The starting design is a 78-residue minibinder that lays two helices against its target, a minor tail protein. Every structure and every verdict on binding here is a computed prediction, not a measurement.

Target sequence: MKFSGDYLYRARVVAYPEGSHHDVDYGGEIHTEPVPGWRPPGWRPEGNYIDIMNTDEFVWPVTNQVYASRTTAKKRADLLESFGATAVVERSSRIEWPEEAAS

Starting binder: DDEDEDEIEDLLEDILASFQQAVERAIRIYRYYRRAAGDGERDNPSVEAAVARYIMAALQNMAQKLRNLLDYIMRRRR

Predicted complex (target, then binder):
């Protein structure tokens, strides 16, 4: 089922591994960014990663995507946790369509 | 075969993540230099041109990575 419910889902990172990120100061505007060259313990660019990505550096999975399926959001959260993050699946408020919003 | 589809999905996500990081960094750098230039220099064409070139390079890099992935997929499927 491509769309089965009234909700959207996302994976949200609660915490990244210690040492994986650092604060960078952009003239008083501070952003937490991945430490260059950091990688999860035991991670290496296997398979075709280097040939395709043109780098041997690790990159964190995207976390700003919204999914129609909780299962898809869960797979994203599990991937993040496989790299040492703590992640949760979040559900949106109920999506209301015009014919349903009348209630 | 399921492992191959998972690898392809993971690499696509890695390509997207790499591009988003580049764009986010470009935006942070742009904001910083705009503030450093002061209020009287809000329209600084050299800063805007440099950021645009950086973003265009990031787009080209993403396109190349996608081409690399497509070529890989096509070789595996004969």
């Amino acid at each position: 089922m491509k769309f089965s419910g009234d909700y959207l889902y996302r994976a949200r990172v609660v915490a990244y591994p210690e040492g994986s990120h650092h604060d960078v100061d952009y003239g008083g505007e501070i952003h937490t960014e991945p430490v260059p060259g950091w990688r999860p313990p035991g991670w290496r660019p296997e398979g075709n990663y280097i040939d395709i990505m043109n780098t041997d550096e690790f990159v964190w999975p995207v976390t700003n995507q919204v999914y129609a399926s909780r299962t898809t959001a869960k797979k994203r959260a599990d991937l993040l946790e496989s790299f040492g993050a703590t992640a949760v699946v979040e559900r949106s408020s109920r999506i209301e369509w015009p014919e349903e919003a009348a209630s | 075969d399921d492992e191959d589809e998972d690898e392809i999905e993971d690499l696509l996500e890695d390509i997207l993540a790499s591009f988003q990081q580049a764009v986010e960094r470009a935006i942070r750098i742009y904001r910083y230099y705009r503030r450093a230039a002061g209020d009287g220099e809000r329209d600084n064409p050299s800063v805007e041109a440099a950021v645009a070139r950086y973003i265009m390079a990031a787009l080209q890099n993403m396109a190349q990575k996608l081409r690399n992935l497509l070529d890989y997929i096509m070789r595996r499927r004969r």

Helix 1 makes most of the contacts. Its L11 and D14 lie on a hydrophobic patch formed by target Y49, I52, M53 and V59, while E13 pairs with target R76. Farther along, binder R25, R28, R31 and R35 meet the acidic E29 and E33 on the target's strands. Helix 2 brings K65, N68, L69 and Y72 against the target helix around I52.

## Round 1: D14N/Y72G

Our model suggests that D14N/Y72G severely hinders recognition of the target. The variant has no reliable bound arrangement. In the parent, meaning the best design so far, D14 rests on target Y49, M53 and V59, while Y72 covers target I52 and hydrogen-bonds to N48. Glycine removes that ring and tends to weaken helices, making it a plausible culprit, though the two changes cannot be separated. The parent stays.

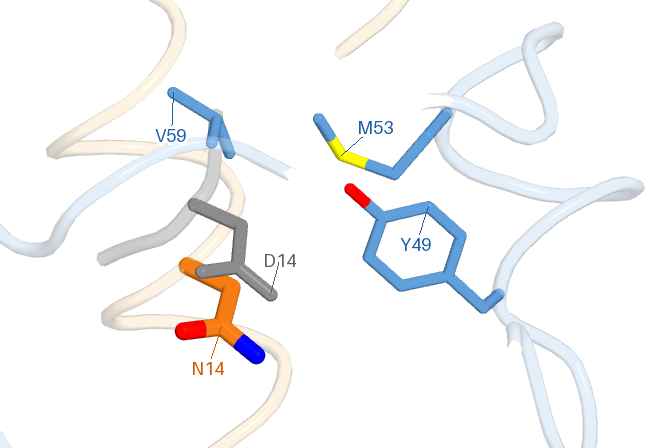
Binder D14N laid onto the parent's pose near target Y49, M53 and V59, with the old side chain gray, the new one orange and target residues blue. Each close-up shows one of several predicted models, with close polar atoms joined by dashes; the text goes by what most predictions agree on, which may be fewer bonds.

## Round 2: Y32T/Y72N

Checked in silico, Y32T/Y72N looks like a major downgrade. The parent's Y32 leans on target Y26 and G27, and its Y72 on target N48 and I52. With short polar side chains in both places, the binder no longer docks convincingly, perhaps because it loses packing in two separate regions. Neither change is kept.

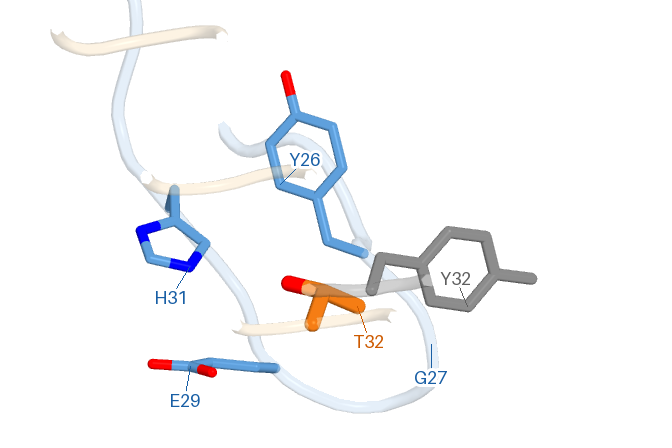
Binder Y32T beside target Y26, G27, E29 and H31.

## Round 3: I15L/R28M/R35W

Variant I15L/R28M/R35W is predicted to be strongly affinity-lowering, and it is dropped. Binder I15 only grazes the target, but R28 forms a salt bridge with target E33 and a hydrogen bond to H31, and R35 pairs with target E29. There is no trustworthy new complex to inspect. I suspect the loss of positive charge opposite those glutamates.

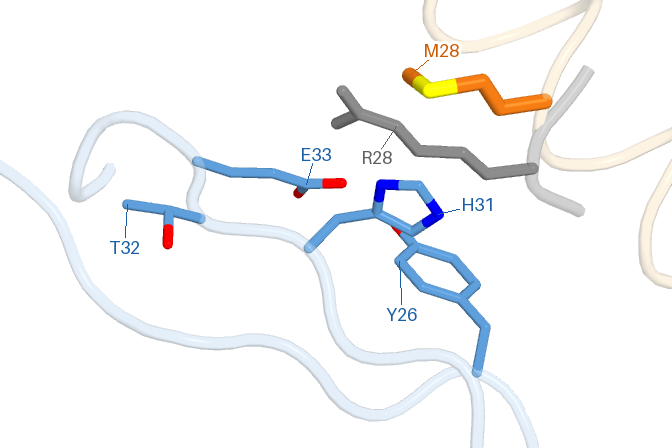
Binder R28M laid onto the parent's pose near target Y26, H31 and E33.

## Round 4: E7Q/I15T

When E7Q/I15T is modeled, the complex is greatly destabilized, and no dependable pose emerges. The contacts do not explain this: binder E7 just brushes target G47 and N48, as I15 does target I52 and M53. A polar threonine might disturb the binder's own packing, but that is a guess. The parent stands.

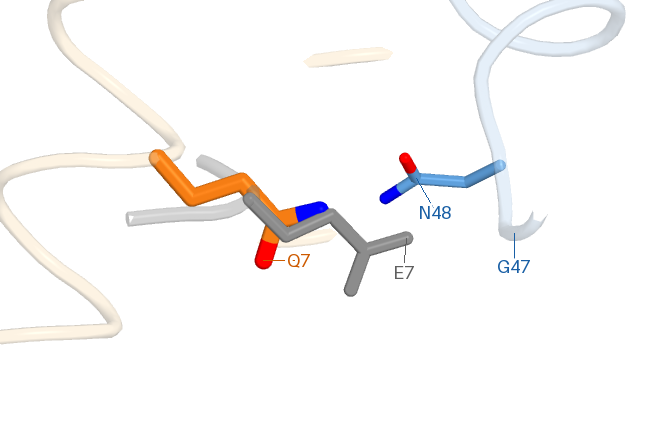
Binder E7Q near target G47 and N48.

## Round 5: R35I/K65W

If R35I/K65W is applied, binding is expected to fall sharply. Isoleucine cannot reproduce R35's salt bridge to target E29 or its hydrogen bond to the backbone of target Y26. Tryptophan also adds bulk where K65 lies against target M53. Either could matter, and the variant cannot be placed with confidence. It is set aside.

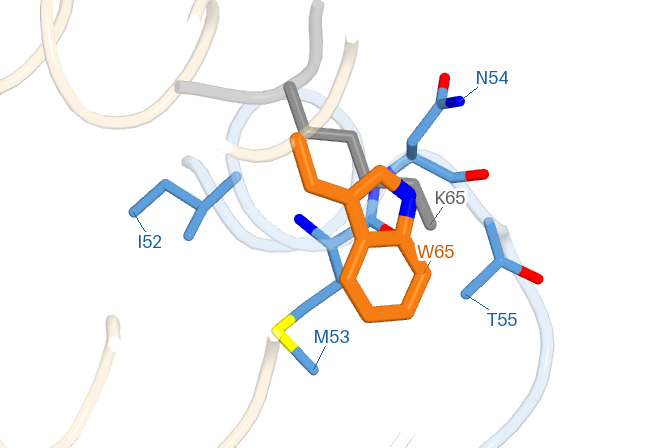
Binder K65W beside target I52, M53, N54 and T55.

## Round 6: D14V/Q21N

After D14V/Q21N, predicted affinity is higher. V14 touches the same target residues as the aspartate, Y49, M53 and V59, but presumably spares the cost of burying a charge among them. Binder position 21 goes from marginal contact to nothing consistent.

Nearby, binder E13 gains packing against target P61 and a backbone-to-backbone hydrogen bond with V62. Binder D10 picks up a salt bridge to target R76, while R25 loses its bridge to target E33. Valine is the more natural explanation, though it is not tested alone. Both changes enter the new parent.

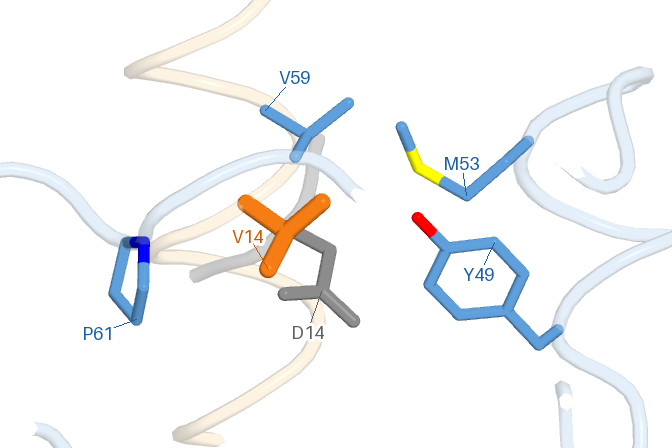
Binder D14V among target Y49, M53, V59 and P61.

## Round 7: K65R/Y72W

Our model suggests that K65R/Y72W leaves recognition about where it was. R65 still lies on target M53 and adds a hydrogen bond to its backbone, W72 covers target N48 and I52 as the tyrosine does, and binder R25 regains its bridge to target E33. Both substitutions conserve the side chain's character, which may be why they are tolerated. The extra bonds bring no clear benefit, so the parent is retained.

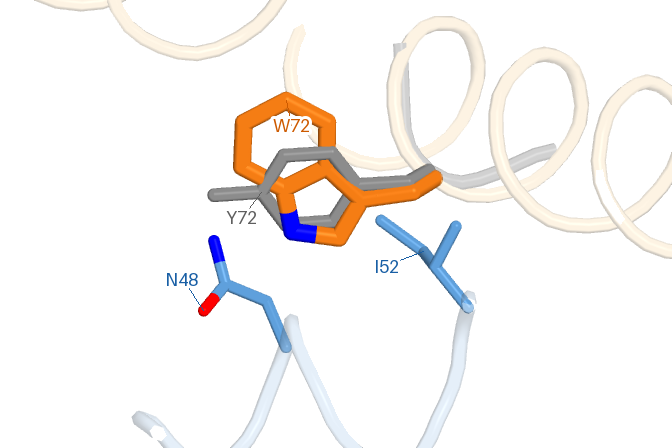
Binder Y72W beside target N48 and I52.

## Round 8: R28Y/R35H/K65E

In silico, R28Y/R35H/K65E looks like a steep downgrade, with no credible docking. It removes the arginines that pair with target E33 and E29 and reverses the charge next to target M53. As in round 3, replacing R28 and R35 together accompanies a collapse, which suggests that the acidic strands need cationic partners. Nothing carries forward.

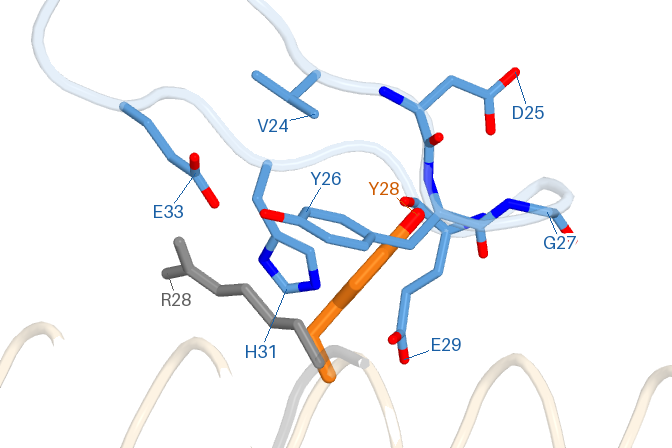
Binder R28Y laid onto the parent's pose near target Y26, E29, H31 and E33.

## Round 9: E13A/Y32V

Variant E13A/Y32V is computed to be affinity-enhancing. A13 gives up the glutamate's packing on target V62 and R76 and its hydrogen bond to target Y67, but keeps the P61 contact and the backbone bond to V62. V32 holds on to target Y26 and lets go of G27. The salt bridge from binder D10 to target R76 also disappears.

These losses do not account for a gain. One possibility is that alanine, a good helix former, steadies the stretch of backbone that meets target V62. The pair becomes part of the parent.

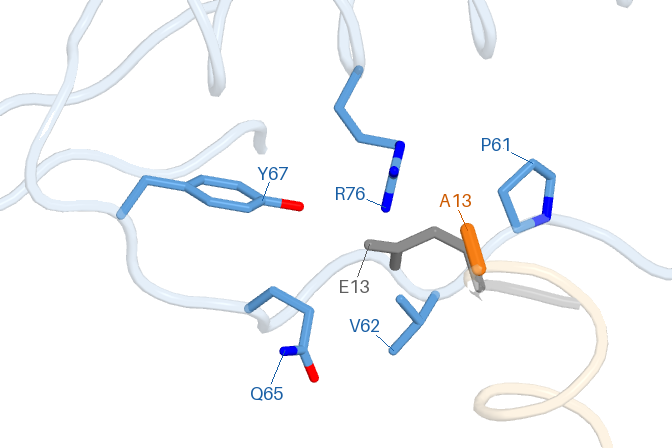
Binder E13A near target P61, V62, Y67 and R76.

## Round 10: E7D/A17G/R31L

When E7D/A17G/R31L is modeled, the complex is about as stable as before. Binder position 7 has no persistent contact either way. G17 largely gives up alanine's packing on target P61 and V62, and L31 loses the salt bridge to target E29.

Other contacts may compensate: binder I15 reaches target I52, Q20 reaches target V62, and A13 trades target P61 for R76. R31 thus appears dispensable, at least in this combination. The parent is unchanged.

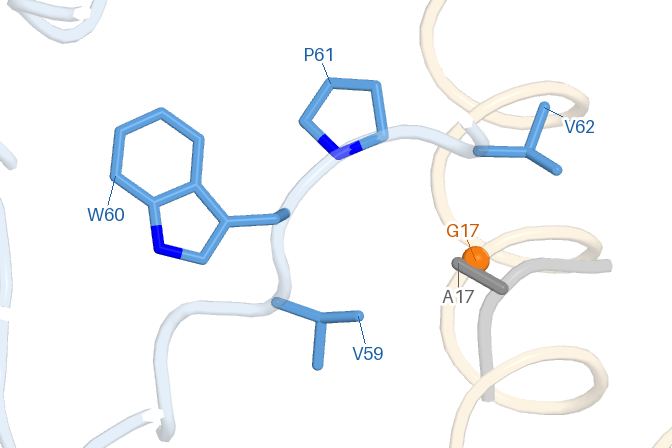
Binder A17G opposite target V59, W60, P61 and V62.

## Round 11: I15L/L16D/A17M

With I15L/L16D/A17M applied, binding is expected to go down. Yet L15 settles on target M53, D16 keeps target V62 and exchanges packing on Q65 for a hydrogen bond, and M17 spreads over the target loop from V59 to V62. Binder R25 and Y72 gain hydrogen bonds to target Y26 and N48, while R28 loses its bond to target H31.

That loss, or the cost of putting a carboxylate against valine, may outweigh the added contact. The variant is discarded.

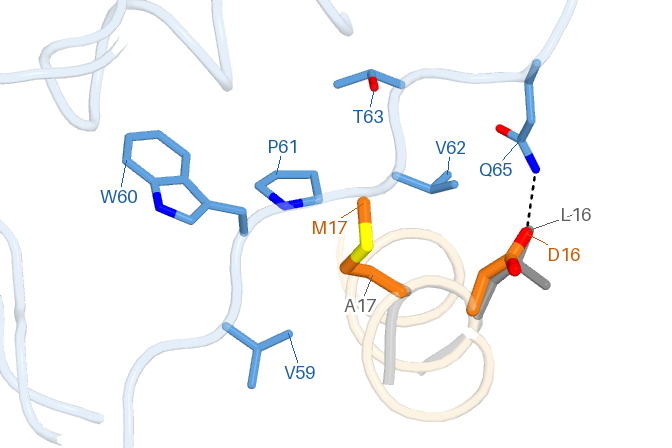
Binder A17M and L16D along target V59, W60, P61, V62 and Q65.

## Round 12: E9Y/V14W

After E9Y/V14W, predicted affinity is far lower, and the binder finds no well-defined seat. In the parent, E9 only skims target R76, whereas V14 nestles against target M53, V59 and P61. Tryptophan is hydrophobic too, but probably too large for that space. We keep the parent.

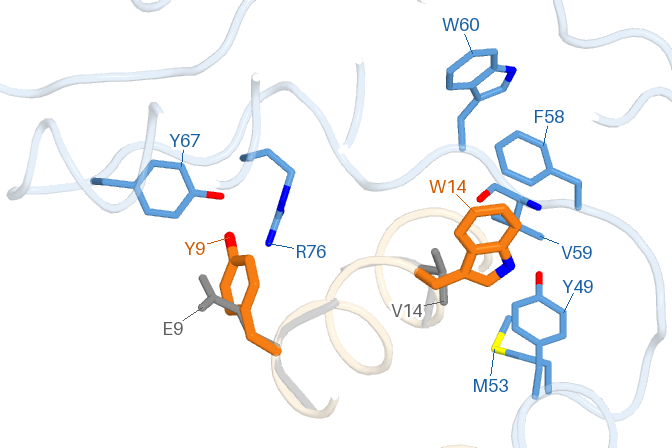
Binder V14W and E9Y laid onto the parent's pose near target Y49, M53, V59 and R76.

## Round 13: D10M/K65Y

Our model suggests that D10M/K65Y makes little difference to recognition. M10 lies on target L79 and Y65 on target M53, just as their predecessors do. Binder E7, L11 and I15 gain contacts with target N48, Y49 and M53 respectively, without a clear payoff. Neither position 10 nor 65 seems to depend on its charge. The changes are not adopted.

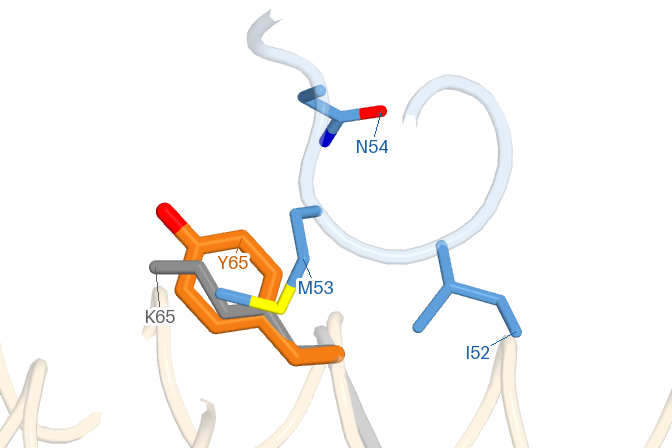
Binder K65Y beside target I52, M53 and N54.

## Round 14: I15L/R28Q/I29L

Checked computationally, I15L/R28Q/I29L looks like a large downgrade. Here there is still a complex to examine. Q28 preserves the packing on target Y26 and H31 and the hydrogen bond to H31, but loses the salt bridge to target E33. Binder L15 remains marginal, and L29 loses isoleucine's faint touch on target Y26.

New contacts from binder E7 and L11 to the target helix do not rescue it. The missing charge at 28 fits rounds 3 and 8, although the leucines could also upset the binder's own packing. The parent remains.

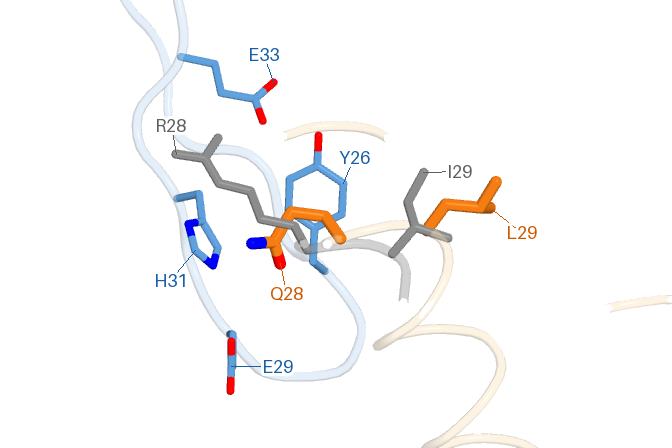
Binder R28Q and I29L near target Y26, E29, H31 and E33.

## Round 15: A17V/V32K

Variant A17V/V32K is predicted to lower affinity drastically, and its placement is too uncertain to read. The parent's A17 sits against target P61 and V62, where a branched valine may fit poorly. Lysine puts a charge where V32 offers a nonpolar surface to target Y26. Either could be responsible, and both are left behind.

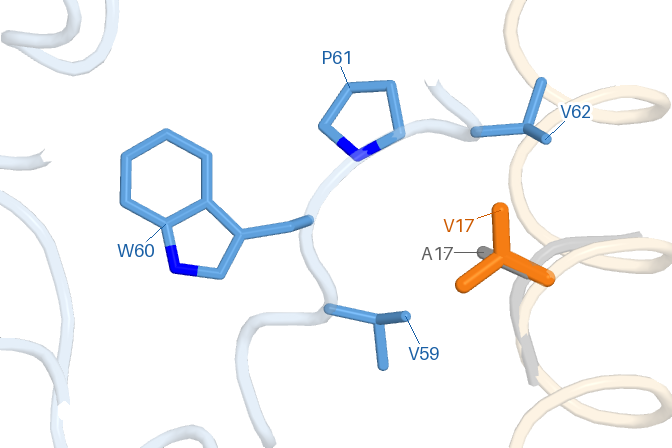
Binder A17V opposite target V59, W60, P61 and V62.

## Round 16: D2E/D10Y/L11Y

When D2E/D10Y/L11Y is modeled, the complex is stabilized. E2 forms a salt bridge to target K75, where the shorter aspartate has no lasting contact. Y10 extends the contact on target L79 to Y49 and F83. Y11 turns leucine's glancing touch into packing on target Y49 and I52, with a hydrogen bond to the Y49 backbone.

Binder I15 also settles onto target M53, and Y72 hydrogen-bonds to target N48. The new rings plausibly cover hydrophobic surface that smaller residues leave open, though no change is isolated. All three are kept.

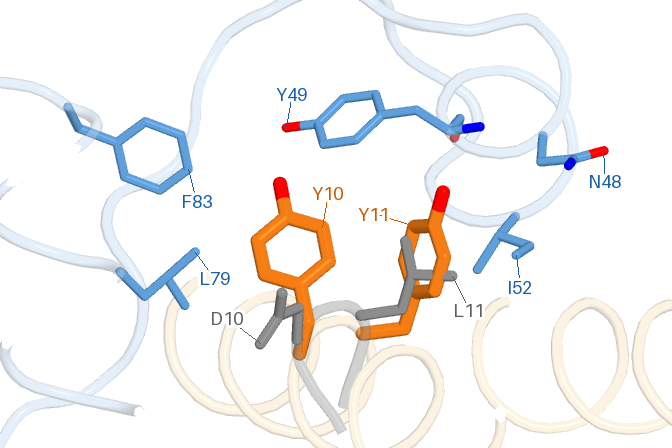
Binder D10Y and L11Y among target N48, Y49, I52, L79 and F83.

## The final design

The best design is the round 16 variant, which carries D2E/D10Y/L11Y/E13A/D14V/Q21N/Y32V. Its interface is confidently modeled, and it is predicted to bind far better than the start.

Final binder: DEEDEDEIEYYLAVILASFQNAVERAIRIYRVYRRAAGDGERDNPSVEAAVARYIMAALQNMAQKLRNLLDYIMRRRR

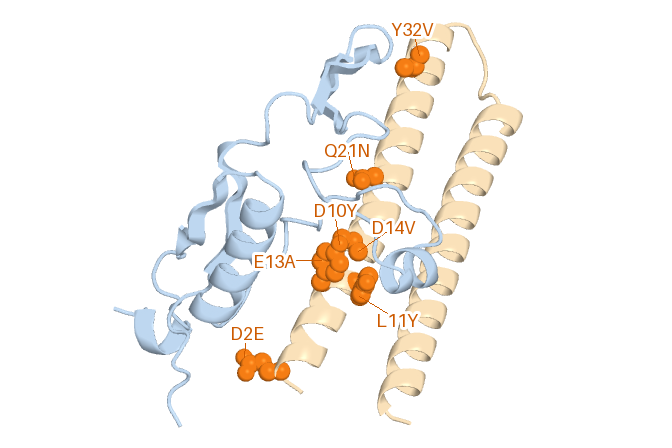
The whole final complex, with the target pale blue, the binder pale orange and side chains that differ from the start as orange spheres.

## What this target wants

The predictions favor nonpolar side chains of the appropriate size over the target's hydrophobic face. That means tyrosines at binder 10 and 11 for target Y49, I52, L79 and F83, a compact valine at 14, and alanines at 13 and 17 against the target's P61–V62 loop. On helix 2, they favor keeping N68, L69 and an aromatic residue at 72 around target I52.

At the acidic strands, they favor arginine at binder 28 and 35, facing target E33 and E29, with valine at 32 against target Y26. Binder 31 is more forgiving, and 65 accepts lysine, arginine or tyrosine.

They argue against removing the charge at binder 28 or 35, shrinking 72, putting tryptophan at 14, or introducing charge at 16 or 32. Because every round combines changes, each of these preferences is an inference, best supported where the pattern recurs, at 28, 35 and 72.